The starting design is a nanobody modelled against a GCN5-related N-acetyltransferase from Acidobacteriota. No binding was measured: every structure and effect described here comes from computational prediction.

Target: MTAERCTTRGKIRHTMGMNFRELNPSDAAAYWNVRLEALETEREAFGKAPEEFRVLSVEDMATRLRDMSDGSFCMGGFDGEALIGIATFIRETRVKEQHKAHIYGVYVKASHRGRGVGRALMQQVLDRARPQAGLDHILLAVATTNTTAFELYRSLGFETWGTEPHALRVGDKFVDEHQMVLRLR

Starting binder: QVQLVESGGGLVQAGGSLRLSCAASGRTSDSYGMGWFRQAPGKEREFVAVVIPKLGYTDYAHSVKGRFTISRDNAKNTVYLQMNSLKPEDTAVYYCAVGLFFFSRFVFLYWGQGTQVTVSS

Computed backbone of the complex, before any changes:
Amino acid sequence: MTAERCTTRGKIRHTMGMNFRELNPSDAAAYWNVRLEALETEREAFGKAPEEFRVLSVEDMATRLRDMSDGSFCMGGFDGEALIGIATFIRETRVKEQHKAHIYGVYVKASHRGRGVGRALMQQVLDRARPQAGLDHILLAVATTNTTAFELYRSLGFETWGTEPHALRVGDKFVDEHQMVLRLR
Amino acid sequence: QVQLVESGGGLVQAGGSLRLSCAASGRTSDSYGMGWFRQAPGKEREFVAVVIPKLGYTDYAHSVKGRFTISRDNAKNTVYLQMNSLKPEDTAVYYCAVGLFFFSRFVFLYWGQGTQVTVSS
């Protein structure tokens, strides 16, 4: 092993002083807090007040992180010990669909936006995903009004294969989504 | 991890009723959503119904509203799909699924092996 591998360990994982790693059940409280901010930011999208959503406990988040299927994970971005960004990778588990995966729940706290954290987080997800045996492509959806996220995903190699009208229902409103794919093979 | 076992499928005449059951093991949280999907031969899997007990939420595909009812027995960790006024178009393999809500999207993580429902004319 070269000395270079020992000295570059932290640099490889950092973006502007950030660390990235998969979340585990002990991260549940931090995960709960980041999710609460996301829900308050997108109140109409969830149709619930933040107080009602606090019924979903830290224990519920721990259970979620514990029950991830094989090949699935939640990636966290940390500023020191503070979790400030999340992205979830879900590998399909059915025999006929195991060649596919999805990315959901990409969020960066407002305090850390505009610093390349979203890109770094996505790159970490893709780096963890690419070596998985049998994985052919990765899918995601993004609201047509979220041009920043859309351009980020395009810059990472995702291509739109369709636009789904009324992909989500949020209260009395519908949200259209671009359906995007990254082919790995 | 969550294991799901469906039961209650079978052959029934049009207009009849059937009740599907899905027993979950390993799952202890009522914050998970439990739901049903179906897949007819040569067609894509389609959503049927979902319940998220902790949030007091249920939803149904338009094609089954008023005919199907989803419910959960918390004591047995079991979800049911009561299917009334069955039509030949309801013929499919029915899959139980468990999922989590990601911001504005519900994502199903675990699936059962399915149970066949056949509705004859």

Numbering runs sequentially along each chain, without an antibody scheme. The binder's CDR3 lays Phe101, Phe102 and Phe103 across a surface that includes the target's Phe46, Phe53, Arg64, Ile90 and Tyr104, while its Arg105 pairs with target Glu177. CDR1 meets the helix carrying target Asp60, Thr63 and Asp67, and CDR2 sits beside target Leu56. From the framework, Arg45 forms a salt bridge with target Glu97 and Trp111 rests against target Arg94.

Gly33Pro in the binder is expected to raise affinity for the target. Neither residue makes a steady contact from this CDR1 position, but binder Ile52 now reaches target Phe53, and binder Asp30 no longer crowds the like-charged target Asp60. Proline restricts the backbone, so it may help by settling the loop. This becomes the best design so far.

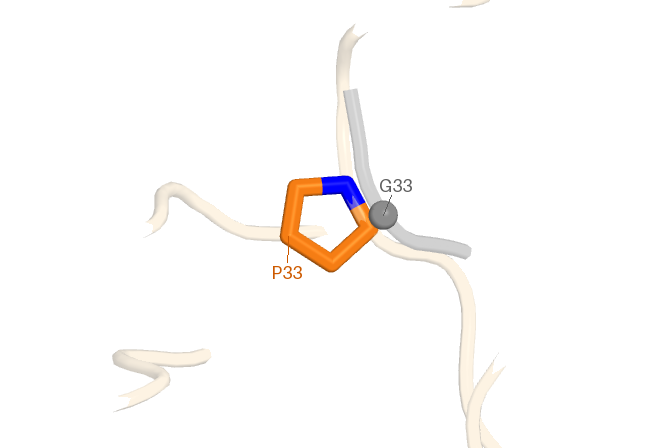
Gly33Pro, with no target residue near enough to draw; close-ups show the old side chain in gray, the new in orange and target residues in blue. Each close-up shows one of several predicted models, with close polar atoms joined by dashes; the text counts only contacts that most of the models share.

For this binder, Tyr57Phe in CDR2 is predicted to be binding-neutral. The tyrosine lies against target Phe53, and phenylalanine keeps that contact while also touching target Glu52. The hydroxyl seems dispensable, but removing it gains nothing, so Tyr57 stays.

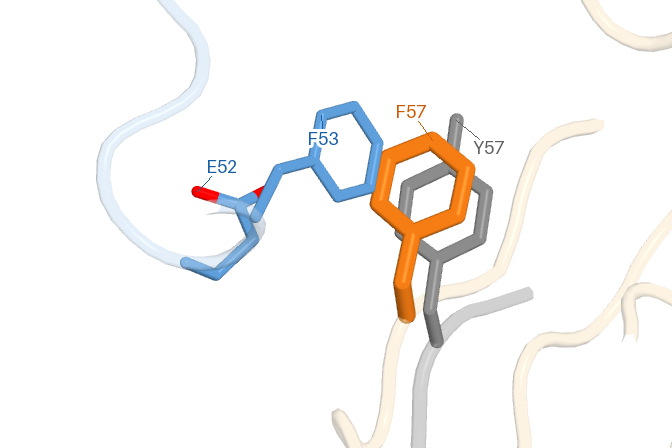
Tyr57Phe with target Glu52 and Phe53.

Phe106Ile in CDR3 is predicted to weaken binding to the target. The phenylalanine only grazes target Phe53, yet with isoleucine the complex cannot be modelled reliably. So small a contact hardly explains the loss; perhaps the ring supports the loop's own shape. Phe106 is retained.

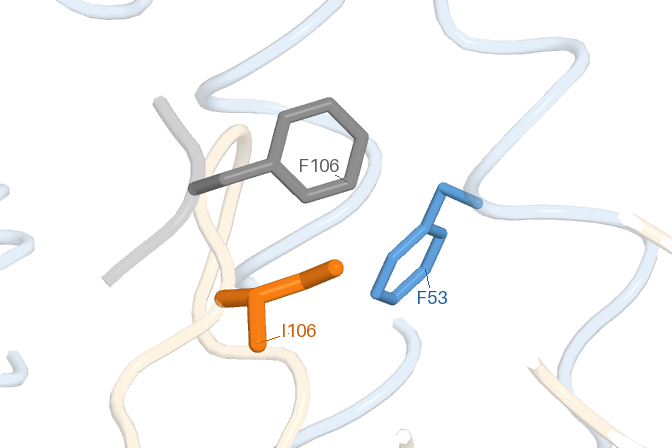
Phe106Ile beside target Phe53.

Tyr57Gln in the binder is expected to lower affinity for the target. A flexible amide replaces the ring that rests on target Phe53, and no dependable binding mode emerges. Since phenylalanine is tolerated, the aromatic ring is probably what matters, and the mutation is dropped.

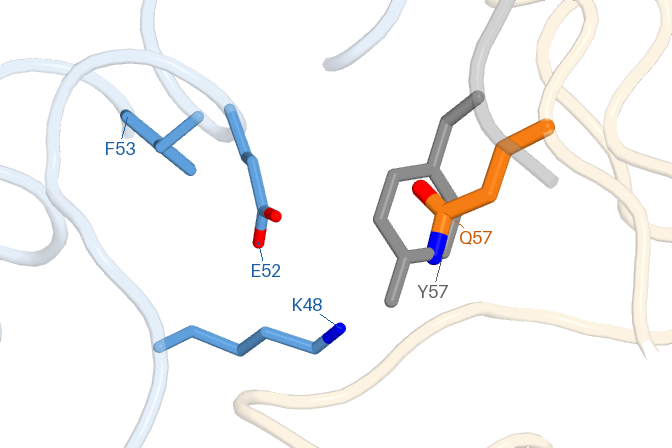
Tyr57Gln with target Lys48, Glu52 and Phe53.

For this binder, Ser31Val in CDR1 looks binding-neutral in the model. Serine touches target Asp60; valine does too, and extends to target Leu56, while binder Gln1 picks up a hydrogen bond to target Ser69. The added contacts bring no clear benefit, and serine is kept.

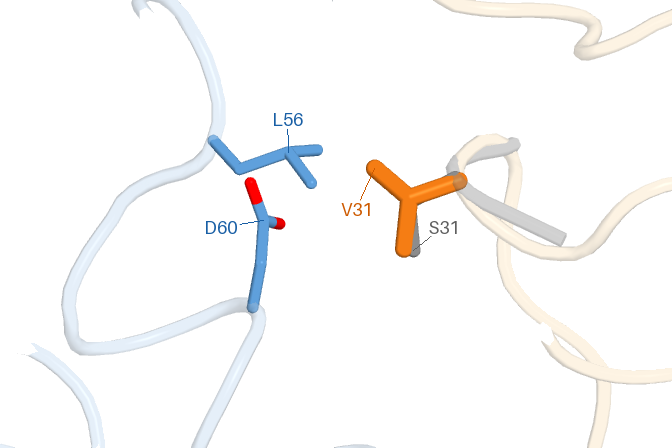
Ser31Val with target Leu56 and Asp60.

Together, Ser31Tyr, Lys54Val, Leu55Ile and Tyr57Gly are predicted to weaken binding greatly. Beforehand, binder Ser31 touches target Asp60, Lys54 forms a salt bridge to it, Leu55 leans on target Phe53 and Leu56, and Tyr57 also meets Phe53. The mutant has no trustworthy placement and is discarded. Losing both a charge and a ring from CDR2 could be costly, but the blame cannot be apportioned.

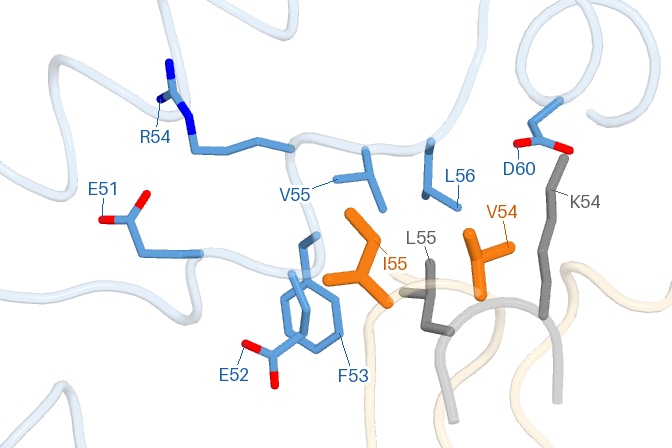
Leu55Ile and Lys54Val, overlaid on the earlier design's pose, with target Glu52, Phe53, Leu56, Asp60 and neighbours.

Leu109Gln in the binder's CDR3 is expected to raise affinity substantially. Glutamine preserves leucine's contact with target Ile90 and its backbone hydrogen bond to target Thr93, and adds a hydrogen bond to target Ser69. It plausibly suits this border between a hydrophobic strand residue and a polar loop, having a carbon stem and an amide tip. Elsewhere, binder Ser31 and Tyr32 gain hydrogen bonds to target Arg64 and Thr63 respectively, although binder Phe101 and Phe102 give up some contacts. This is now the best design so far.

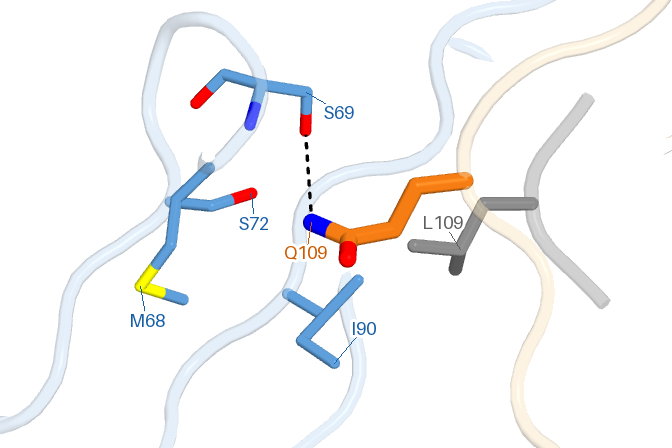
Leu109Gln with target Met68, Ser69, Ser72 and Ile90.

For this binder, Leu100Phe in CDR3 is predicted to hinder binding. Leucine nestles against target Asp67 and Met68, with its backbone hydrogen-bonded to target Arg64. Phenylalanine merely rests on Arg64, and the new CDR1 hydrogen bonds to target Arg64 and Thr63 disappear. The ring may be too bulky to let both loops sit against the helix, so Leu100 stays.

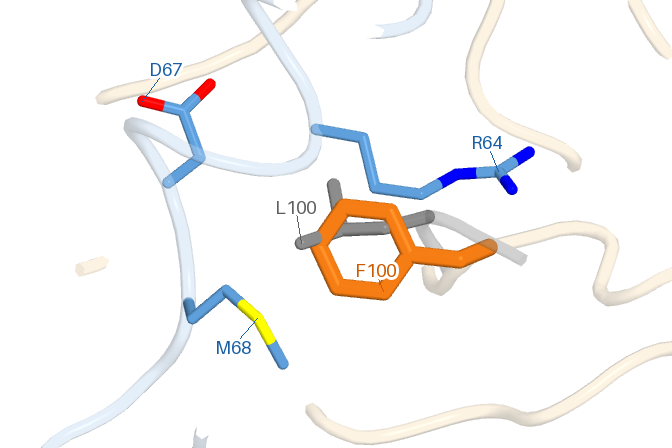
Leu100Phe with target Arg64, Asp67 and Met68.

The combination of Ser29His, Tyr32Gln, Phe102Trp and Phe103Ser weakens predicted binding sharply. The binder shifts, and its His29 and Trp102 find new contacts, the latter spreading over target Tyr31, Arg35 and Tyr104. But binder Gln32 keeps only part of the tyrosine's hold on the helix, and Ser103 abandons the phenylalanine's site among target Arg35, Thr88, Tyr104 and Gly105. Those losses may outweigh the gains, though no mutation is isolated. None is kept.

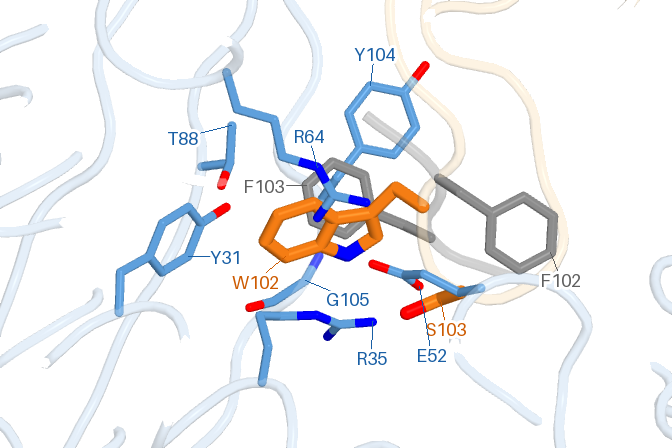
Phe102Trp and Phe103Ser with target Tyr31, Arg35, Glu52, Arg64, Thr88, Tyr104 and Gly105.

Arg27Ala, Ser31Gly, Phe102Pro and Tyr110Val in the binder are together expected to lower affinity markedly. They remove Arg27's salt bridge to target Asp67, Ser31's side-chain hydrogen bonds to target Asp60 and Arg64, and the ring of Tyr110 beside target Ser69. Proline also constrains a backbone that was hydrogen-bonded to target Arg35. The model cannot place this mutant with confidence, any of these changes could contribute, and all are set aside.

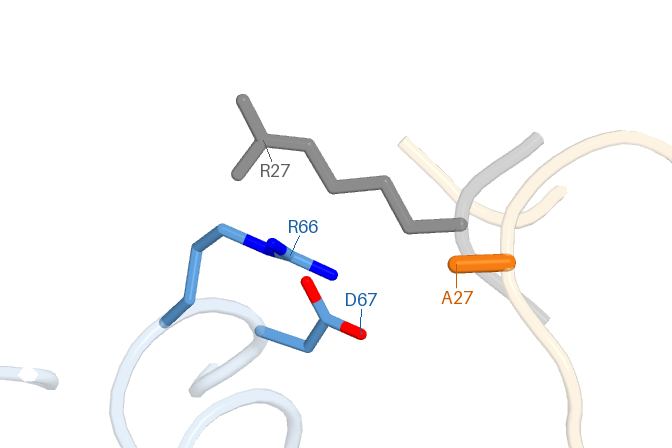
Arg27Ala, overlaid on the earlier design's pose, with target Arg66 and Asp67.

For this binder, Phe102Val in CDR3 is computed to be binding-neutral. Phenylalanine's steady contact is a backbone hydrogen bond to target Arg35. With valine the binder repositions: the new side chain meets target Thr88 and Tyr104, binder Phe103 takes over the bond to Arg35, and CDR1 loses some hydrogen bonds. The exchanges seem to balance, suggesting that a ring is not essential here. Phe102 remains.

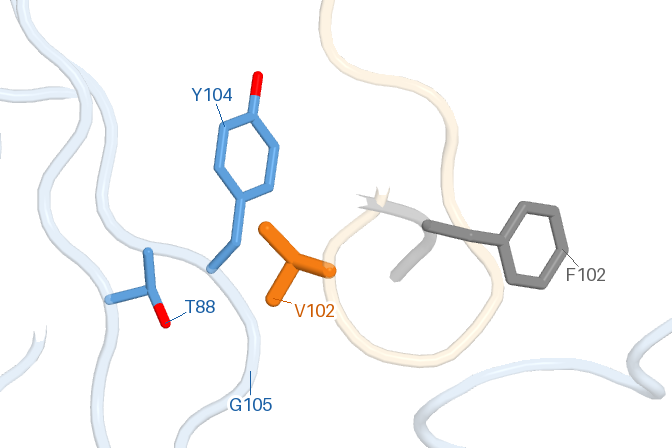
Phe102Val with target Thr88, Tyr104 and Gly105.

Phe101Trp in CDR3 is predicted to weaken binding to the target. Phenylalanine fits among target Tyr31, Arg64 and Met68. Tryptophan keeps Arg64 but trades the others for target Arg35, Phe53 and Leu56, while binder Ser31 and Tyr32 lose hydrogen bonds to the helix. As at position 100, a larger side chain appears to unsettle CDR1, and it is not adopted.

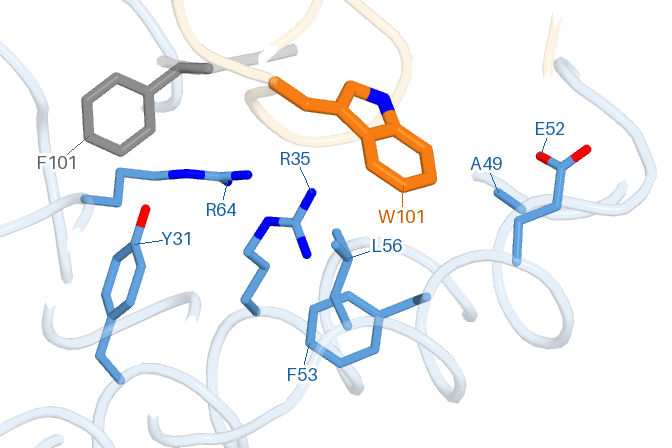
Phe101Trp with target Tyr31, Arg35, Phe53, Leu56, Arg64 and neighbours.

Ser31Thr, Phe102Tyr, Ser104Ile and Tyr110Phe in the binder are together expected to raise affinity. Binder Tyr102 keeps the backbone bond to target Arg35 and settles against target Ala49, Pro50 and Phe53. Where serine only brushed target Phe46 and Leu168, binder Ile104 fills in against both and reaches target Glu42. Binder Thr31 holds target Arg64 but releases Asp60, as does the Lys54 salt bridge, and Phe110 stays on target Ser69 without the tyrosine's hydrogen bonds. Better hydrophobic burial is a plausible explanation, but the credit belongs to the set, which becomes the best design so far.

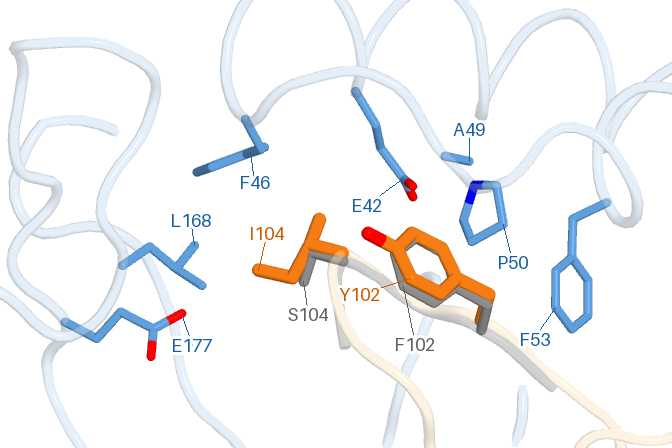
Phe102Tyr and Ser104Ile with target Glu42, Phe46, Ala49, Pro50, Phe53, Leu168 and Glu177.

For this binder, Thr31Ser, Tyr57Arg, Val107Leu and Phe110Tyr together are predicted to hinder binding severely. Binder Ser31 regains contact with target Asp60, Tyr110 recovers its hydrogen bonds, and Leu107 touches target Tyr104 as valine did. Binder Arg57 exchanges the ring's contact with target Pro50 for a salt bridge to Glu52, while binder Pro33 and Ile52 leave target Phe53. The result fits a preference for a ring at 57 without isolating it, and the mutant is dropped.

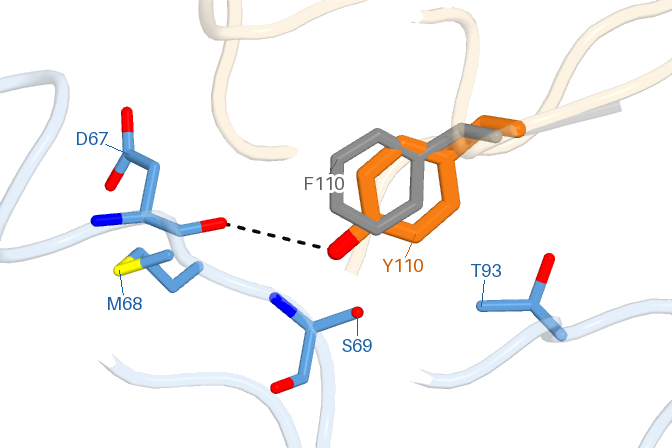
Phe110Tyr with target Asp67, Met68, Ser69 and Thr93.

Combining Thr31Ser, Leu55Val, Tyr102Leu and Ile104Ser weakens modelled binding. Binder Leu102 keeps the backbone bond to target Arg35 but leaves Ala49, Pro50 and Phe53, and binder Ser104 no longer reaches target Glu42. The binder's residue 55 moves from target Glu52 to target Val55, and its Ser31 touches target Asp60 again. The Lys54 salt bridge returns, but binder Pro33 and Ile52 lose target Phe53. Thinner packing around that ring may be the cost, with no single mutation answerable. These changes are not carried forward.

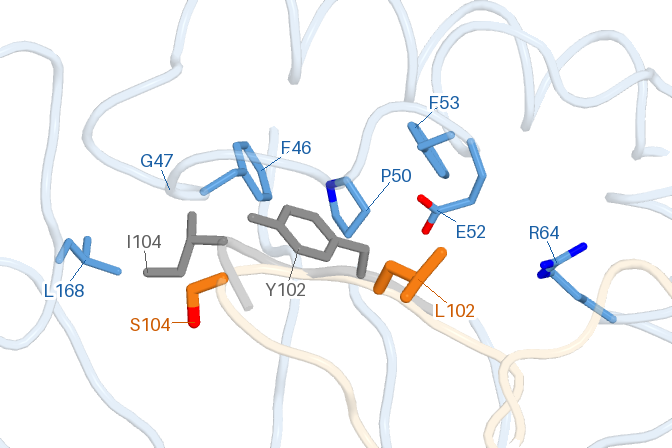
Tyr102Leu and Ile104Ser with target Phe46, Pro50, Phe53, Leu168 and neighbours.

Val107Phe in the binder's CDR3 is expected to lower affinity considerably. Valine sits against target Tyr104; phenylalanine additionally touches target Ile90 and His102, but the binder is displaced, and its Thr31 and Tyr32 lose hydrogen bonds to target Arg64 and Thr63. The ring probably needs more room than this site offers, so Val107 stays.

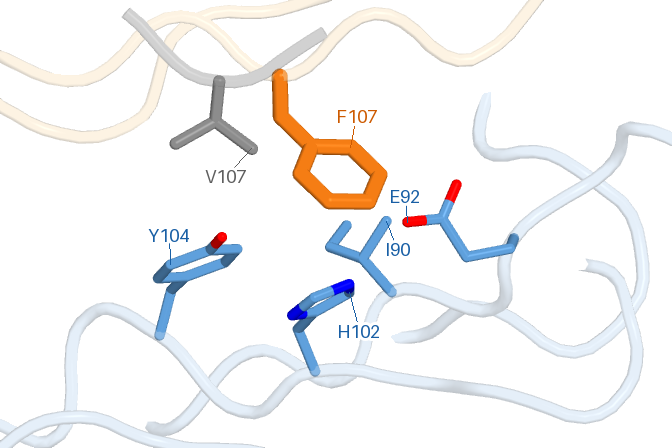
Val107Phe with target Ile90, Glu92, His102 and Tyr104.

The best design overall carries Ser31Thr, Gly33Pro, Phe102Tyr, Ser104Ile, Leu109Gln and Tyr110Phe. Its interface is modelled with confidence, and it is predicted to bind far better than the starting design.

Final binder: QVQLVESGGGLVQAGGSLRLSCAASGRTSDTYPMGWFRQAPGKEREFVAVVIPKLGYTDYAHSVKGRFTISRDNAKNTVYLQMNSLKPEDTAVYYCAVGLFYFIRFVFQFWGQGTQVTVSS

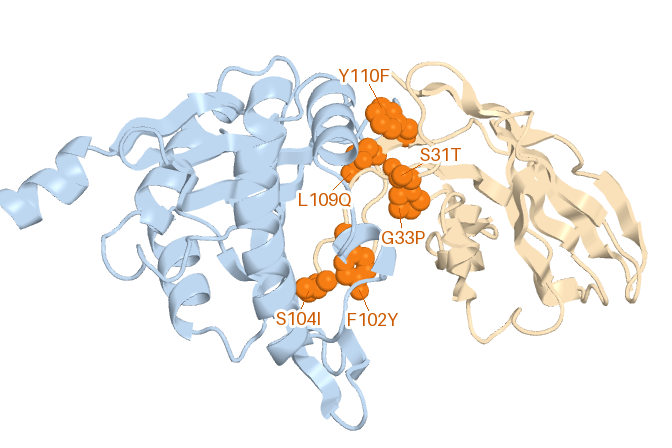
The final complex, with the target in pale blue, the binder in pale orange and side chains that differ from the start as orange spheres.

For this target, the predictions favor a binder that grips the helix from Thr63 to Asp67 while covering the hydrophobic surface nearby. Binder Thr31 and Tyr32 supply hydrogen bonds to that helix, with Leu100 and Phe101 fitted beside target Arg64 and Met68 and proline preferred to glycine at 33. Around target Pro50 and Phe53, the models favor aromatic rings at binder positions 57 and 106. Binder Tyr102 joins them and Ile104 covers target Phe46 and Leu168, although the benefit of those two appears only within a combination. Binder Phe103 and a compact Val107 lie against target Tyr104, and Arg105 pairs with target Glu177. At binder position 109, beside target Ile90 and Ser69, glutamine is strongly favored over leucine.

The predictions argue against enlarging binder positions 100, 101 or 107 with bulky rings, each of which adds local contacts while costing CDR1 hydrogen bonds, and against removing the rings at 57 or 106. A salt bridge to target Asp60 appears dispensable, and extra contacts are no sign of progress when they draw the binder away from the helix or from target Phe53.